The target is a bacterial translation initiation inhibitor, and the binder is an antibody Fv, a heavy-chain and a light-chain variable domain. Every structure here is computed rather than measured, and each reported effect rests on how a structure prediction model rates the interface, so real binding remains unknown. Residues are numbered sequentially along each chain, not by an antibody scheme.

Target sequence: MKPKSIHTPNAPQAIGPYSQAICFGDLIFTSGSIALQANGEFVQGGIKEQSEQVMQNLQAVLEASGSGLEYVLKTTCFLADMGDFAVFNEIYAKAFGTHKPARSTIAVKSLPKDALVEVEVIATKKVDSSS

Starting design: VH: EVQLQESGPSLVKPSQTLSLTCSVTGDSVSSIRLSWIRKFPGNKLEYMGYINTGGSTLYHPSLKSRISITRDTSKNQHYLQLSSVTTEDTATYYCANLRKNYWGEGTLVTVSA VL: DIVLTQSPATLSVTPGDSVSLSCRASQSISTQLHWYQQKSHESPRLLIKYAKTLQSGIPSRFSGSGSGTDFTLSINSVETEDFGMYFCQQYYDALYTFGGGTKLEIK

This is the structural model for those sequences.
Amino acid sequence: MKPKSIHTPNAPQAIGPYSQAICFGDLIFTSGSIALQANGEFVQGGIKEQSEQVMQNLQAVLEASGSGLEYVLKTTCFLADMGDFAVFNEIYAKAFGTHKPARSTIAVKSLPKDALVEVEVIATKKVDSSS
Amino acid sequence: EVQLQESGPSLVKPSQTLSLTCSVTGDSVSSIRLSWIRKFPGNKLEYMGYINTGGSTLYHPSLKSRISITRDTSKNQHYLQLSSVTTEDTATYYCANLRKNYWGEGTLVTVSA
Amino acid sequence: DIVLTQSPATLSVTPGDSVSLSCRASQSISTQLHWYQQKSHESPRLLIKYAKTLQSGIPSRFSGSGSGTDFTLSINSVETEDFGMYFCQQYYDALYTFGGGTKLEIK
Repeated sequence: MKPKSIHTPNAPQAIGPYSQAICFGDLIFTSGSIALQANGEFVQGGIKEQSEQVMQNLQAVLEASGSGLEYVLKTTCFLADMGDFAVFNEIYAKAFGTHKPARSTIAVKSLPKDALVEVEVIATKKVDSSS
Repeated sequence: EVQLQESGPSLVKPSQTLSLTCSVTGDSVSSIRLSWIRKFPGNKLEYMGYINTGGSTLYHPSLKSRISITRDTSKNQHYLQLSSVTTEDTATYYCANLRKNYWGEGTLVTVSA
Repeated sequence: DIVLTQSPATLSVTPGDSVSLSCRASQSISTQLHWYQQKSHESPRLLIKYAKTLQSGIPSRFSGSGSGTDFTLSINSVETEDFGMYFCQQYYDALYTFGGGTKLEIK
């Protein structure tokens, strides 16, 4: 069984040697998302606006993968500065609602395009009631 | 060590365009966000805007019709242009990367007839 | 945009006094507030990030507190080198703004 690449026009296009996500069986592995819009423009905002866009991008990629935020198993969150954690965490919590994936959060030296936040997830596909 | 240095004319006449250069050493202009900030007589600071690493800009709404922030990667420089200046634009102008806390020394620009 | 109101505008003290400088935001900015010092003919110097995180090389007599809309910079036992301007700056949204400043001057 070969891994399957995922593509959707509803999230930022891959502009390098990566896929928006890779599916293998029921598992979905997303690329890290920064605050790019689907049209390729970077969000002109602070940590609140960038976090909101990141979560929207992940939702779009997961939906195209037959999944959703409620099926996320693990998140890995990269911040340009840990001082942004409280605002990031508020937006993260709203996006997941009552779902609480496993999580790692770290501060890094820098992120692509001078982003404040990047998030990647591992998820499972939705349960198909027709099976 | 990253260093930022502002340069340009110290005197500009009303209605002209103020043009300043920020020279960067120790880093590439394509890998840092550059902000312009000015300090008025009376010690008030105004954030004017930035250019990000991808070349996109954000400008203070009160300046949006008059301001341009650009860069030249071959010279490793950023530029500020402020058109149609008045005496109210007299200030010390700084270039800075606020996230990494780098500030230039500042340059005083006086607008007078 | 987010307005930061600093008070008092001027604070005259004798070296050795302890002081508190106020910064009030027009909306909640969580802990996204930085404090700068600026002496005459110098660039601003970052003192405190994210309301309370003291920066490397800044004396421990400086401290910050607050969240939401009300923030305080405290200086315990002011020294002669501390006189100058103090600014708060919000780091909550991309259009950063500065407070109007507090001048700390010798009495």

In the starting model, the heavy chain covers target loops around Gln44 and Asp114. Heavy-chain Arg33 and Arg99 form salt bridges with target Asp114, Tyr50 hydrogen-bonds to Gln44, and the side chain of Thr53 hydrogen-bonds to the backbone of Lys113. The light chain sits over the target's helices. Its Gln32 hydrogen-bonds to Asp84 and rests on Val87, Lys49 pairs with Asp81, Tyr50 lies against Asp81 and Gly83, Tyr92 covers Lys48 and Val87, and Ala94 touches Gly45. This is the first current lead.

What happens if heavy-chain leucine 58 to histidine is combined with light-chain tyrosine 50 to arginine? In CDR-H2, Leu58 only grazes target Gln44, while Tyr50, in CDR-L2, lies on Asp81 and Gly83. The candidate is a far poorer predicted binder, and the starting design stays the lead. The model no longer settles on one way of docking, so there are no new contacts to read. Arginine could attract the nearby acids, but it gives up tyrosine's aromatic ring, which may be part of the problem.

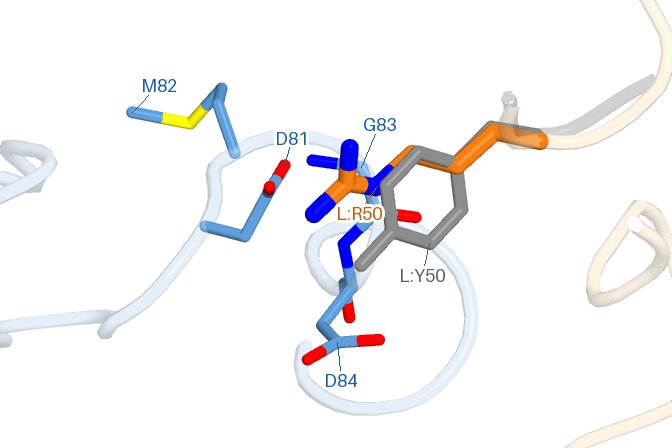
Close-up of light-chain tyrosine 50 to arginine, laid onto the earlier design's pose, with the old side chain gray, the new one orange and target Asp81, Met82, Gly83 and Asp84 blue. Throughout, dashed lines are the polar contacts of just the one model drawn; the text goes by what most predictions agree on, which may be fewer bonds.

What if three positions change at once: heavy-chain serine 56 to valine, light-chain tyrosine 50 to valine and light-chain tyrosine 92 to tryptophan? Ser56, in CDR-H2, makes slight contact with target Glu41 and Gln44. Light-chain Tyr50 covers Asp81 and Gly83, and Tyr92, in CDR-L3, covers Lys48 and Val87. Computed binding goes down sharply, and the lead is unchanged. Again the docking is unresolved. Valine 50 is small and has no ring to spread over Asp81 and Gly83, a plausible contributor, though the three changes cannot be separated.

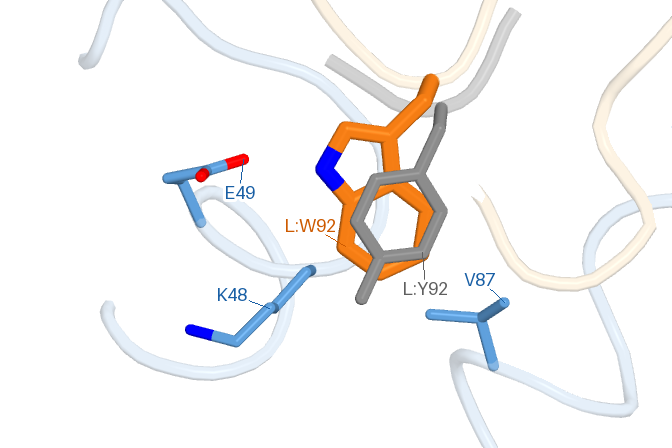
Close-up of light-chain tyrosine 92 to tryptophan, near target Lys48, Glu49 and Val87.

Can the heavy chain do without two polar side chains, with tyrosine 50 to leucine and arginine 99 to leucine? Tyr50 hydrogen-bonds to target Gln44. Arg99, in CDR-H3, forms a salt bridge with Asp114, hydrogen-bonds to its backbone and lies against Leu116. The calculation sees about the same binding, so the lead is kept. Leu50 has no lasting target contact, but Leu99 still rests on Asp114 and Leu116. Elsewhere, heavy-chain Arg33 gains contact with Asp114 and Asn52 hydrogen-bonds to the backbone of Phe42, while light-chain Tyr92 loses Lys48. The new contacts may offset the lost ones.

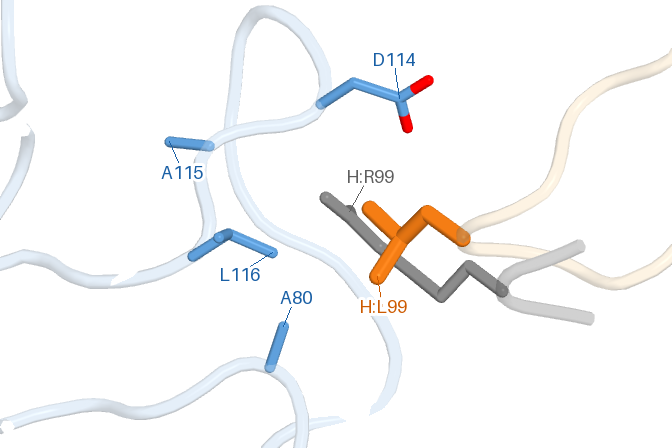
Close-up of heavy-chain arginine 99 to leucine, near target Ala80, Asp114, Ala115 and Leu116.

How does a candidate fare with heavy-chain threonine 57 to leucine, heavy-chain arginine 99 to histidine and light-chain glutamine 32 to asparagine? Thr57 brushes target Gln44, Arg99 holds Asp114 and Leu116, and Gln32, in CDR-L1, hydrogen-bonds to Asp84 while resting on Val87. The set is strongly disfavored by the calculation and is not carried forward. No dependable interface emerges. Asparagine has the same amide as glutamine on a shorter side chain, so it may fall short of Asp84, but any of the three changes could be responsible.

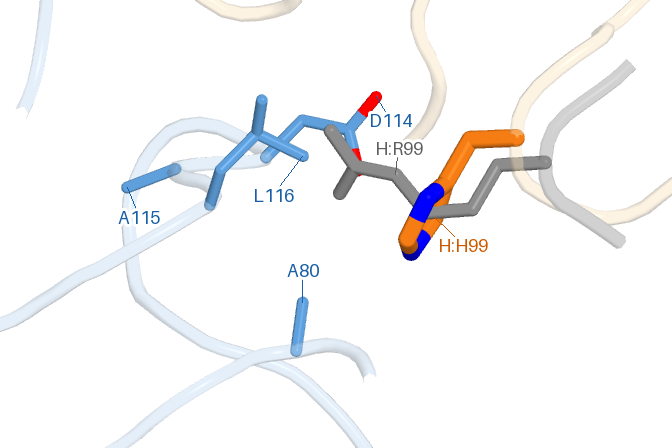
Close-up of heavy-chain arginine 99 to histidine, near target Ala80, Asp114, Ala115 and Leu116.

Would a different trio do better: heavy-chain serine 56 to leucine, heavy-chain arginine 99 to glycine and light-chain tyrosine 50 to lysine? The residues replaced are the one grazing target Glu41 and Gln44, the one paired with Asp114, and the ring on Asp81 and Gly83. This candidate badly underperforms in silico, and the lead stands. The model finds no reliable pose. Glycine 99 has no side chain with which to replace arginine's salt bridge, which probably costs something, but the blame cannot be assigned.

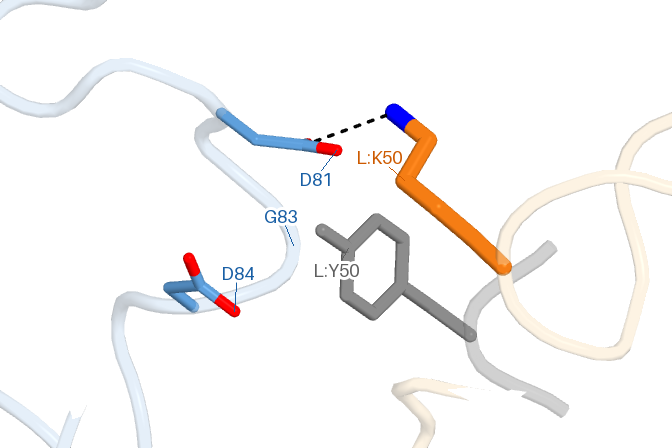
Close-up of light-chain tyrosine 50 to lysine, near target Asp81, Gly83 and Asp84.

What does heavy-chain serine 56 to proline do on its own? Ser56 has only light contact with target Glu41 and Gln44. Computed binding is essentially level, so proline is not adopted. Pro56 touches Phe42 and Gln44 just as lightly. Arg99 loses its hydrogen bond to the Asp114 backbone, and light-chain Asp93 now sits near Glu49, where two negative charges should repel. A weak contact traded for another weak contact fits the flat result.

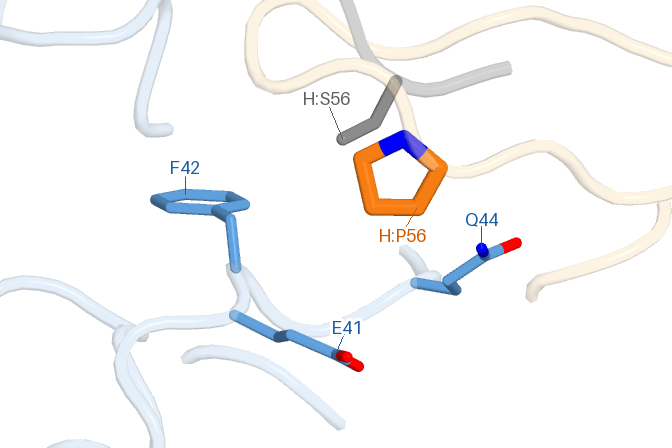
Close-up of heavy-chain serine 56 to proline, near target Glu41, Phe42 and Gln44.

And light-chain threonine 31 to asparagine, also alone? Thr31, in CDR-L1, just reaches target Gly83. The candidate is a better predicted binder and becomes the current lead. The Asn31 side chain now hydrogen-bonds to the backbone of Gly83. On the heavy chain, the backbone of Arg33 gains a hydrogen bond to Asp114, while Arg99 loses its hydrogen bond to that residue's backbone. Asparagine's polar amide offers a likely reason for the gain, and here no other change shares the credit.

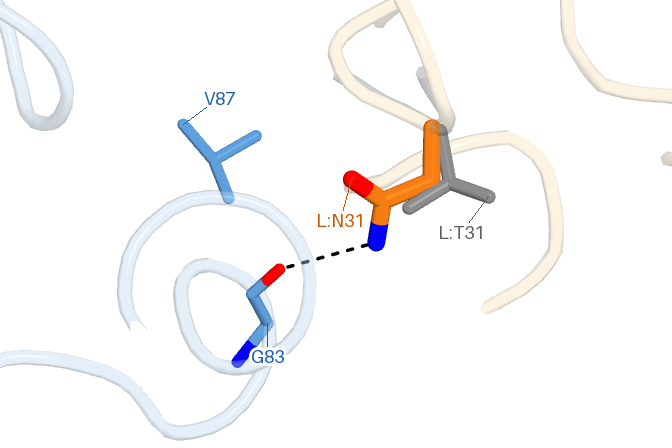
Close-up of light-chain threonine 31 to asparagine, near target Gly83 and Val87.

With Asn31 in place, what follows from heavy-chain isoleucine 32 to arginine and glycine 54 to methionine? Ile32, in CDR-H1, barely meets target Asp114, and Gly54, in CDR-H2, has no steady contact. The pair is favored by the calculation, and both changes are carried forward. Arg32 forms a salt bridge with Asp114, Met54 lies against Lys113, and Arg99 regains contact with Asp114. Opposite charges attract, so Arg32 may well contribute, but the two changes were not tried apart.

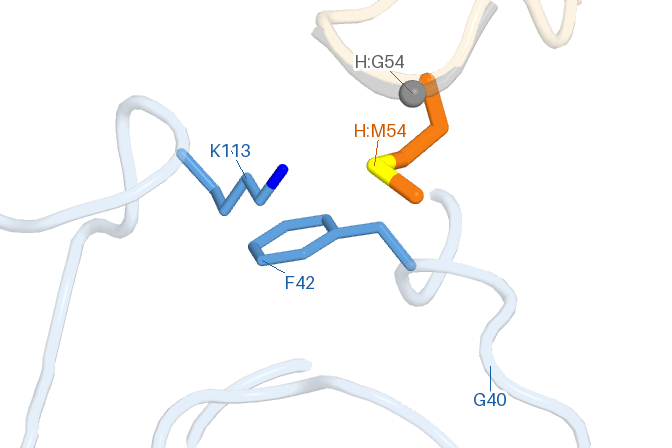
Close-up of heavy-chain glycine 54 to methionine, near target Gly40, Phe42 and Lys113.

Next come three heavy-chain changes: serine 30 to threonine, arginine 33 to glycine and serine 56 to glutamine. How do they score together? Ser30 has no steady target contact. The Arg33 side chain hydrogen-bonds to the backbone of Gly45, and its own backbone bonds to Asp114. Ser56 now hydrogen-bonds to Glu41. The candidate outperforms the lead in silico and replaces it. Thr30 still touches nothing, and Gly33 keeps only a trace of contact with Asp114. Gln56, however, covers Glu41 and Phe42 and hydrogen-bonds to the Phe42 backbone, while Met54 reaches Leu36 and Tyr50 lets go of Gln44. Glutamine's longer polar side chain may explain part of the gain.

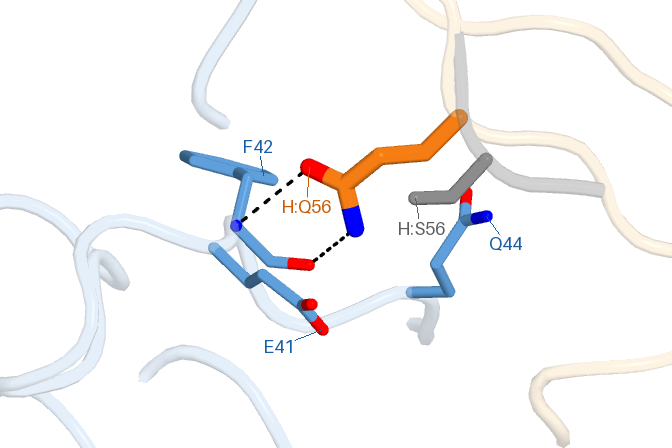
Close-up of heavy-chain serine 56 to glutamine, near target Glu41, Phe42 and Gln44.

Does it matter if heavy-chain glycine 33 returns to arginine while light-chain tyrosine 92 goes to phenylalanine and aspartate 93 to threonine? Gly33 grazes target Asp114, Tyr92 lies on Lys48, and Asp93 sits near the like-charged Glu49. Together the changes are expected to help, and all three join the lead. The Arg33 backbone hydrogen-bonds to Asp114 again, and Met54 now meets Phe42. Phe92 has only light contact with Gly46, Lys48 and Glu49, and Thr93 has none that lasts. Some contacts go, including the Arg32 salt bridge. Removing a negative charge near Glu49 may relieve repulsion, but no single change can be credited.

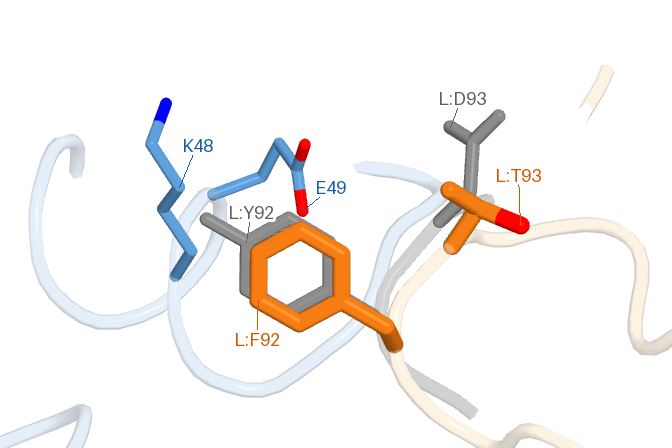
Close-up of light-chain tyrosine 92 to phenylalanine and aspartate 93 to threonine, near target Lys48 and Glu49.

What of heavy-chain arginine 32 to tyrosine, tyrosine 50 to leucine and arginine 99 to lysine? In this lead, Arg32 only brushes target Asp114 and Tyr50 only brushes Gln44 and Gly45, whereas Arg99 pairs with Asp114 and rests on Leu116. The trio is expected to hurt, so the lead holds. Yet Lys99 keeps the salt bridge and the contact with Leu116, and Tyr32 and Leu50 touch the target about as lightly as before. Gln56 does lose its packing on Phe42, but the contacts do not really explain the drop.

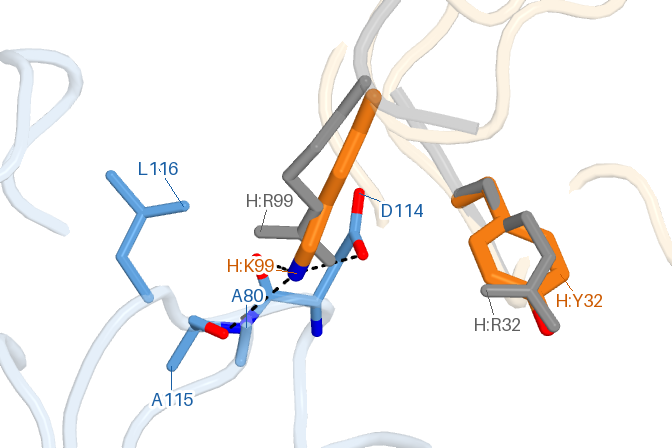
Close-up of heavy-chain arginine 99 to lysine and arginine 32 to tyrosine, near target Ala80, Asp114, Ala115 and Leu116.

Does heavy-chain serine 31 to asparagine, by itself, shift the balance? Ser31, in CDR-H1, has marginal contact with target Asp114. Computed binding hardly moves, and serine is retained. Asn31 has the same marginal contact, so a neutral result is unsurprising.

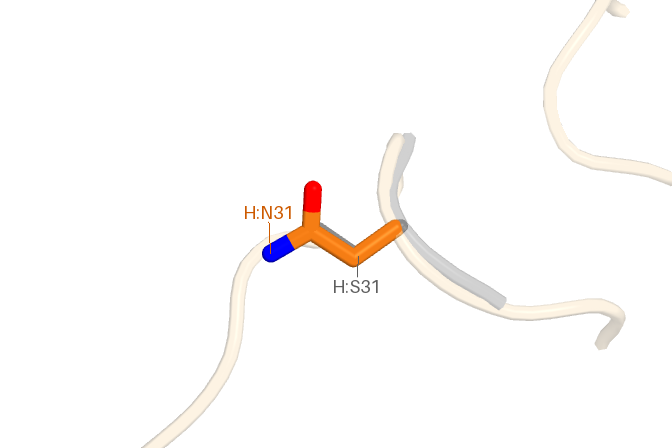
Close-up of heavy-chain serine 31 to asparagine, with no target residue close enough to be drawn.

How about heavy-chain threonine 57 to leucine with light-chain alanine 94 to threonine? The backbone of Thr57 hydrogen-bonds to target Gln44, and Ala94, in CDR-L3, skims Gln44, Gly45 and Gly46. This candidate is a poorer predicted binder and is set aside. Leu57 loses its steady contact, while the Thr94 side chain gains a hydrogen bond to the Gln44 backbone and rests on Gln44 and Gly45. Losing the bond at position 57 may outweigh that gain, though the pair was not split.

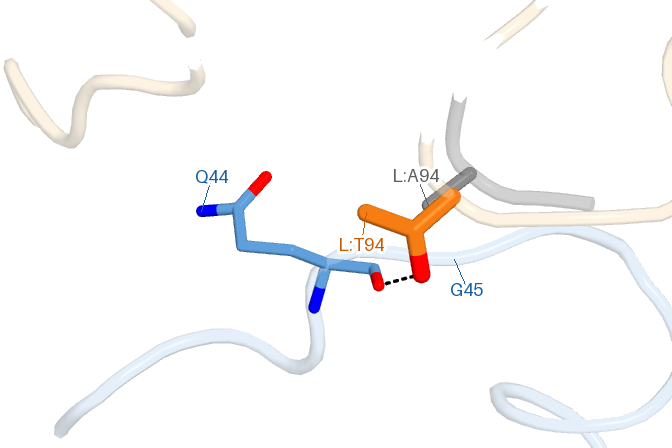
Close-up of light-chain alanine 94 to threonine, near target Gln44 and Gly45.

Suppose heavy-chain serine 31 to asparagine is joined by light-chain leucine 95 to proline. Does the pair change anything? Ser31 brushes target Asp114, and Leu95 has no steady contact. The calculation rates the candidate level with the lead, which stays put. Neither new residue adds a contact of its own. Nearby, heavy-chain Arg33 hydrogen-bonds to the Gly45 backbone and Tyr50 to Gln44, yet these gains bring no predicted benefit, and the contacts do not say why.

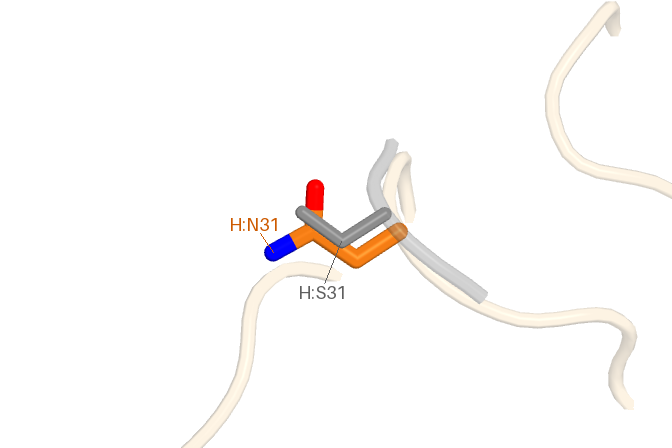
Close-up of heavy-chain serine 31 to asparagine in the paired candidate, with no target residue close enough to be drawn.

What if that same proline 95 is paired instead with heavy-chain leucine 34 to tryptophan? Neither Leu34, in CDR-H1, nor light-chain Leu95 has a steady target contact. Computed binding goes up, and both changes enter the lead. Trp34 and Pro95 still do not touch the target. Around them, Arg32 regains its salt bridge with Asp114, Arg33 bonds to the Gly45 backbone and Tyr50 to Gln44, while Arg99 lets go of Asp114. Any effect must be indirect. Proline brought no gain alongside Asn31, which hints that tryptophan matters, but it was never tested alone.

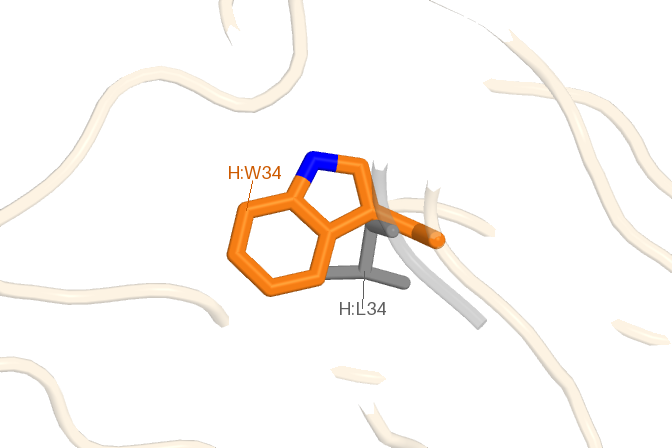
Close-up of heavy-chain leucine 34 to tryptophan, with no target residue close enough to be drawn.

How does the light chain respond to glutamine 32 to lysine, tyrosine 50 to threonine and phenylalanine 92 to tyrosine? Gln32 hydrogen-bonds to target Asp84 and rests on Val87, Tyr50 covers Asp81, Gly83 and Asp84 and also bonds to Asp84, and Phe92 lies on Lys48 and Val87. The trio is a far poorer predicted binder, and the lead is untouched. The docking becomes uncertain. Threonine lacks the ring that covers this surface, a likely cost, although the changes remain entangled.

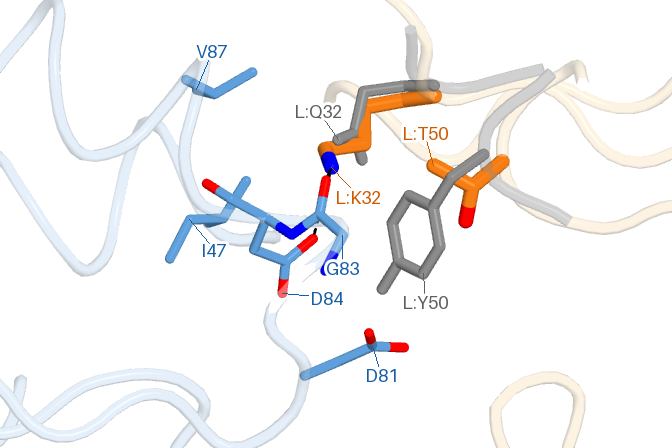
Close-up of light-chain glutamine 32 to lysine and tyrosine 50 to threonine, near target Ile47, Asp81, Gly83, Asp84 and Val87.

Can lysine stand in for arginine at heavy-chain position 32, when light-chain tyrosine 96 also goes to glutamine? Arg32 pairs with target Asp114, and Tyr96 skims Gly45 and Gly46. The candidate is disfavored by the calculation, so arginine and tyrosine remain. Lys32 barely meets Asp114, and Gln96 has no steady contact. Arg99 switches its salt bridge from Asp84 to Asp114, and light-chain Tyr91 picks up Gly45. Lysine keeps the positive charge but not the salt bridge, which may account for some of the loss.

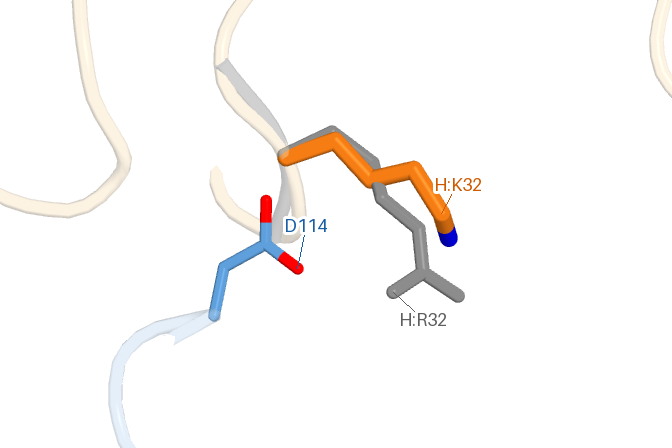
Close-up of heavy-chain arginine 32 to lysine, near target Asp114.

The overall best is therefore the lead that gained Trp34 and Pro95, a far better predicted binder than the starting design.

Final design: VH: EVQLQESGPSLVKPSQTLSLTCSVTGDSVTSRRWSWIRKFPGNKLEYMGYINTMGQTLYHPSLKSRISITRDTSKNQHYLQLSSVTTEDTATYYCANLRKNYWGEGTLVTVSA VL: DIVLTQSPATLSVTPGDSVSLSCRASQSISNQLHWYQQKSHESPRLLIKYAKTLQSGIPSRFSGSGSGTDFTLSINSVETEDFGMYFCQQYFTAPYTFGGGTKLEIK

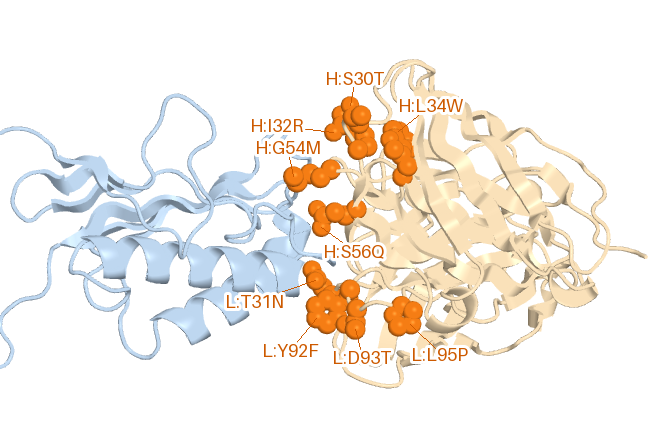
The whole final complex, with the target pale blue, the binder pale orange and the side chains that differ from the start shown as orange spheres.

What does this target want from a binder? Its acidic residues call for positive or hydrogen-bonding partners. In the final model, heavy-chain Arg32 pairs with Asp114, heavy-chain Arg99 with Asp84, and light-chain Lys49 with Asp81. The predictions favor arginine at heavy-chain 32, since tyrosine and lysine there both came in poorer candidates, though never alone. At 99, leucine was tolerated in the starting design, while histidine, glycine and lysine appeared only in losing sets. Position 33 is unsettled, because glycine and arginine each arrived in an improving set.

On the light chain, the clearest lesson is asparagine 31, which helped alone by reaching the Gly83 backbone. Keeping Gln32 and Tyr50 is the safer choice: every set that replaced either one fell far behind, though other changes were always present. Position 92 suits a phenylalanine or tyrosine ring over Lys48 and Val87, while a negative charge at 93 is best kept away from Glu49.

Around Leu36, Glu41 and Phe42, the predictions favor a greasy Met54 and a longer, polar Gln56 on the heavy chain. Proline 56 was neutral, and valine and leucine there appeared only in failing sets. Leucine at heavy-chain 57 is best avoided, with the same caution about shared blame. Finally, a new contact is no guarantee of a gain, as light-chain Thr94 shows, and residues that never touch the target, such as Trp34, may still matter.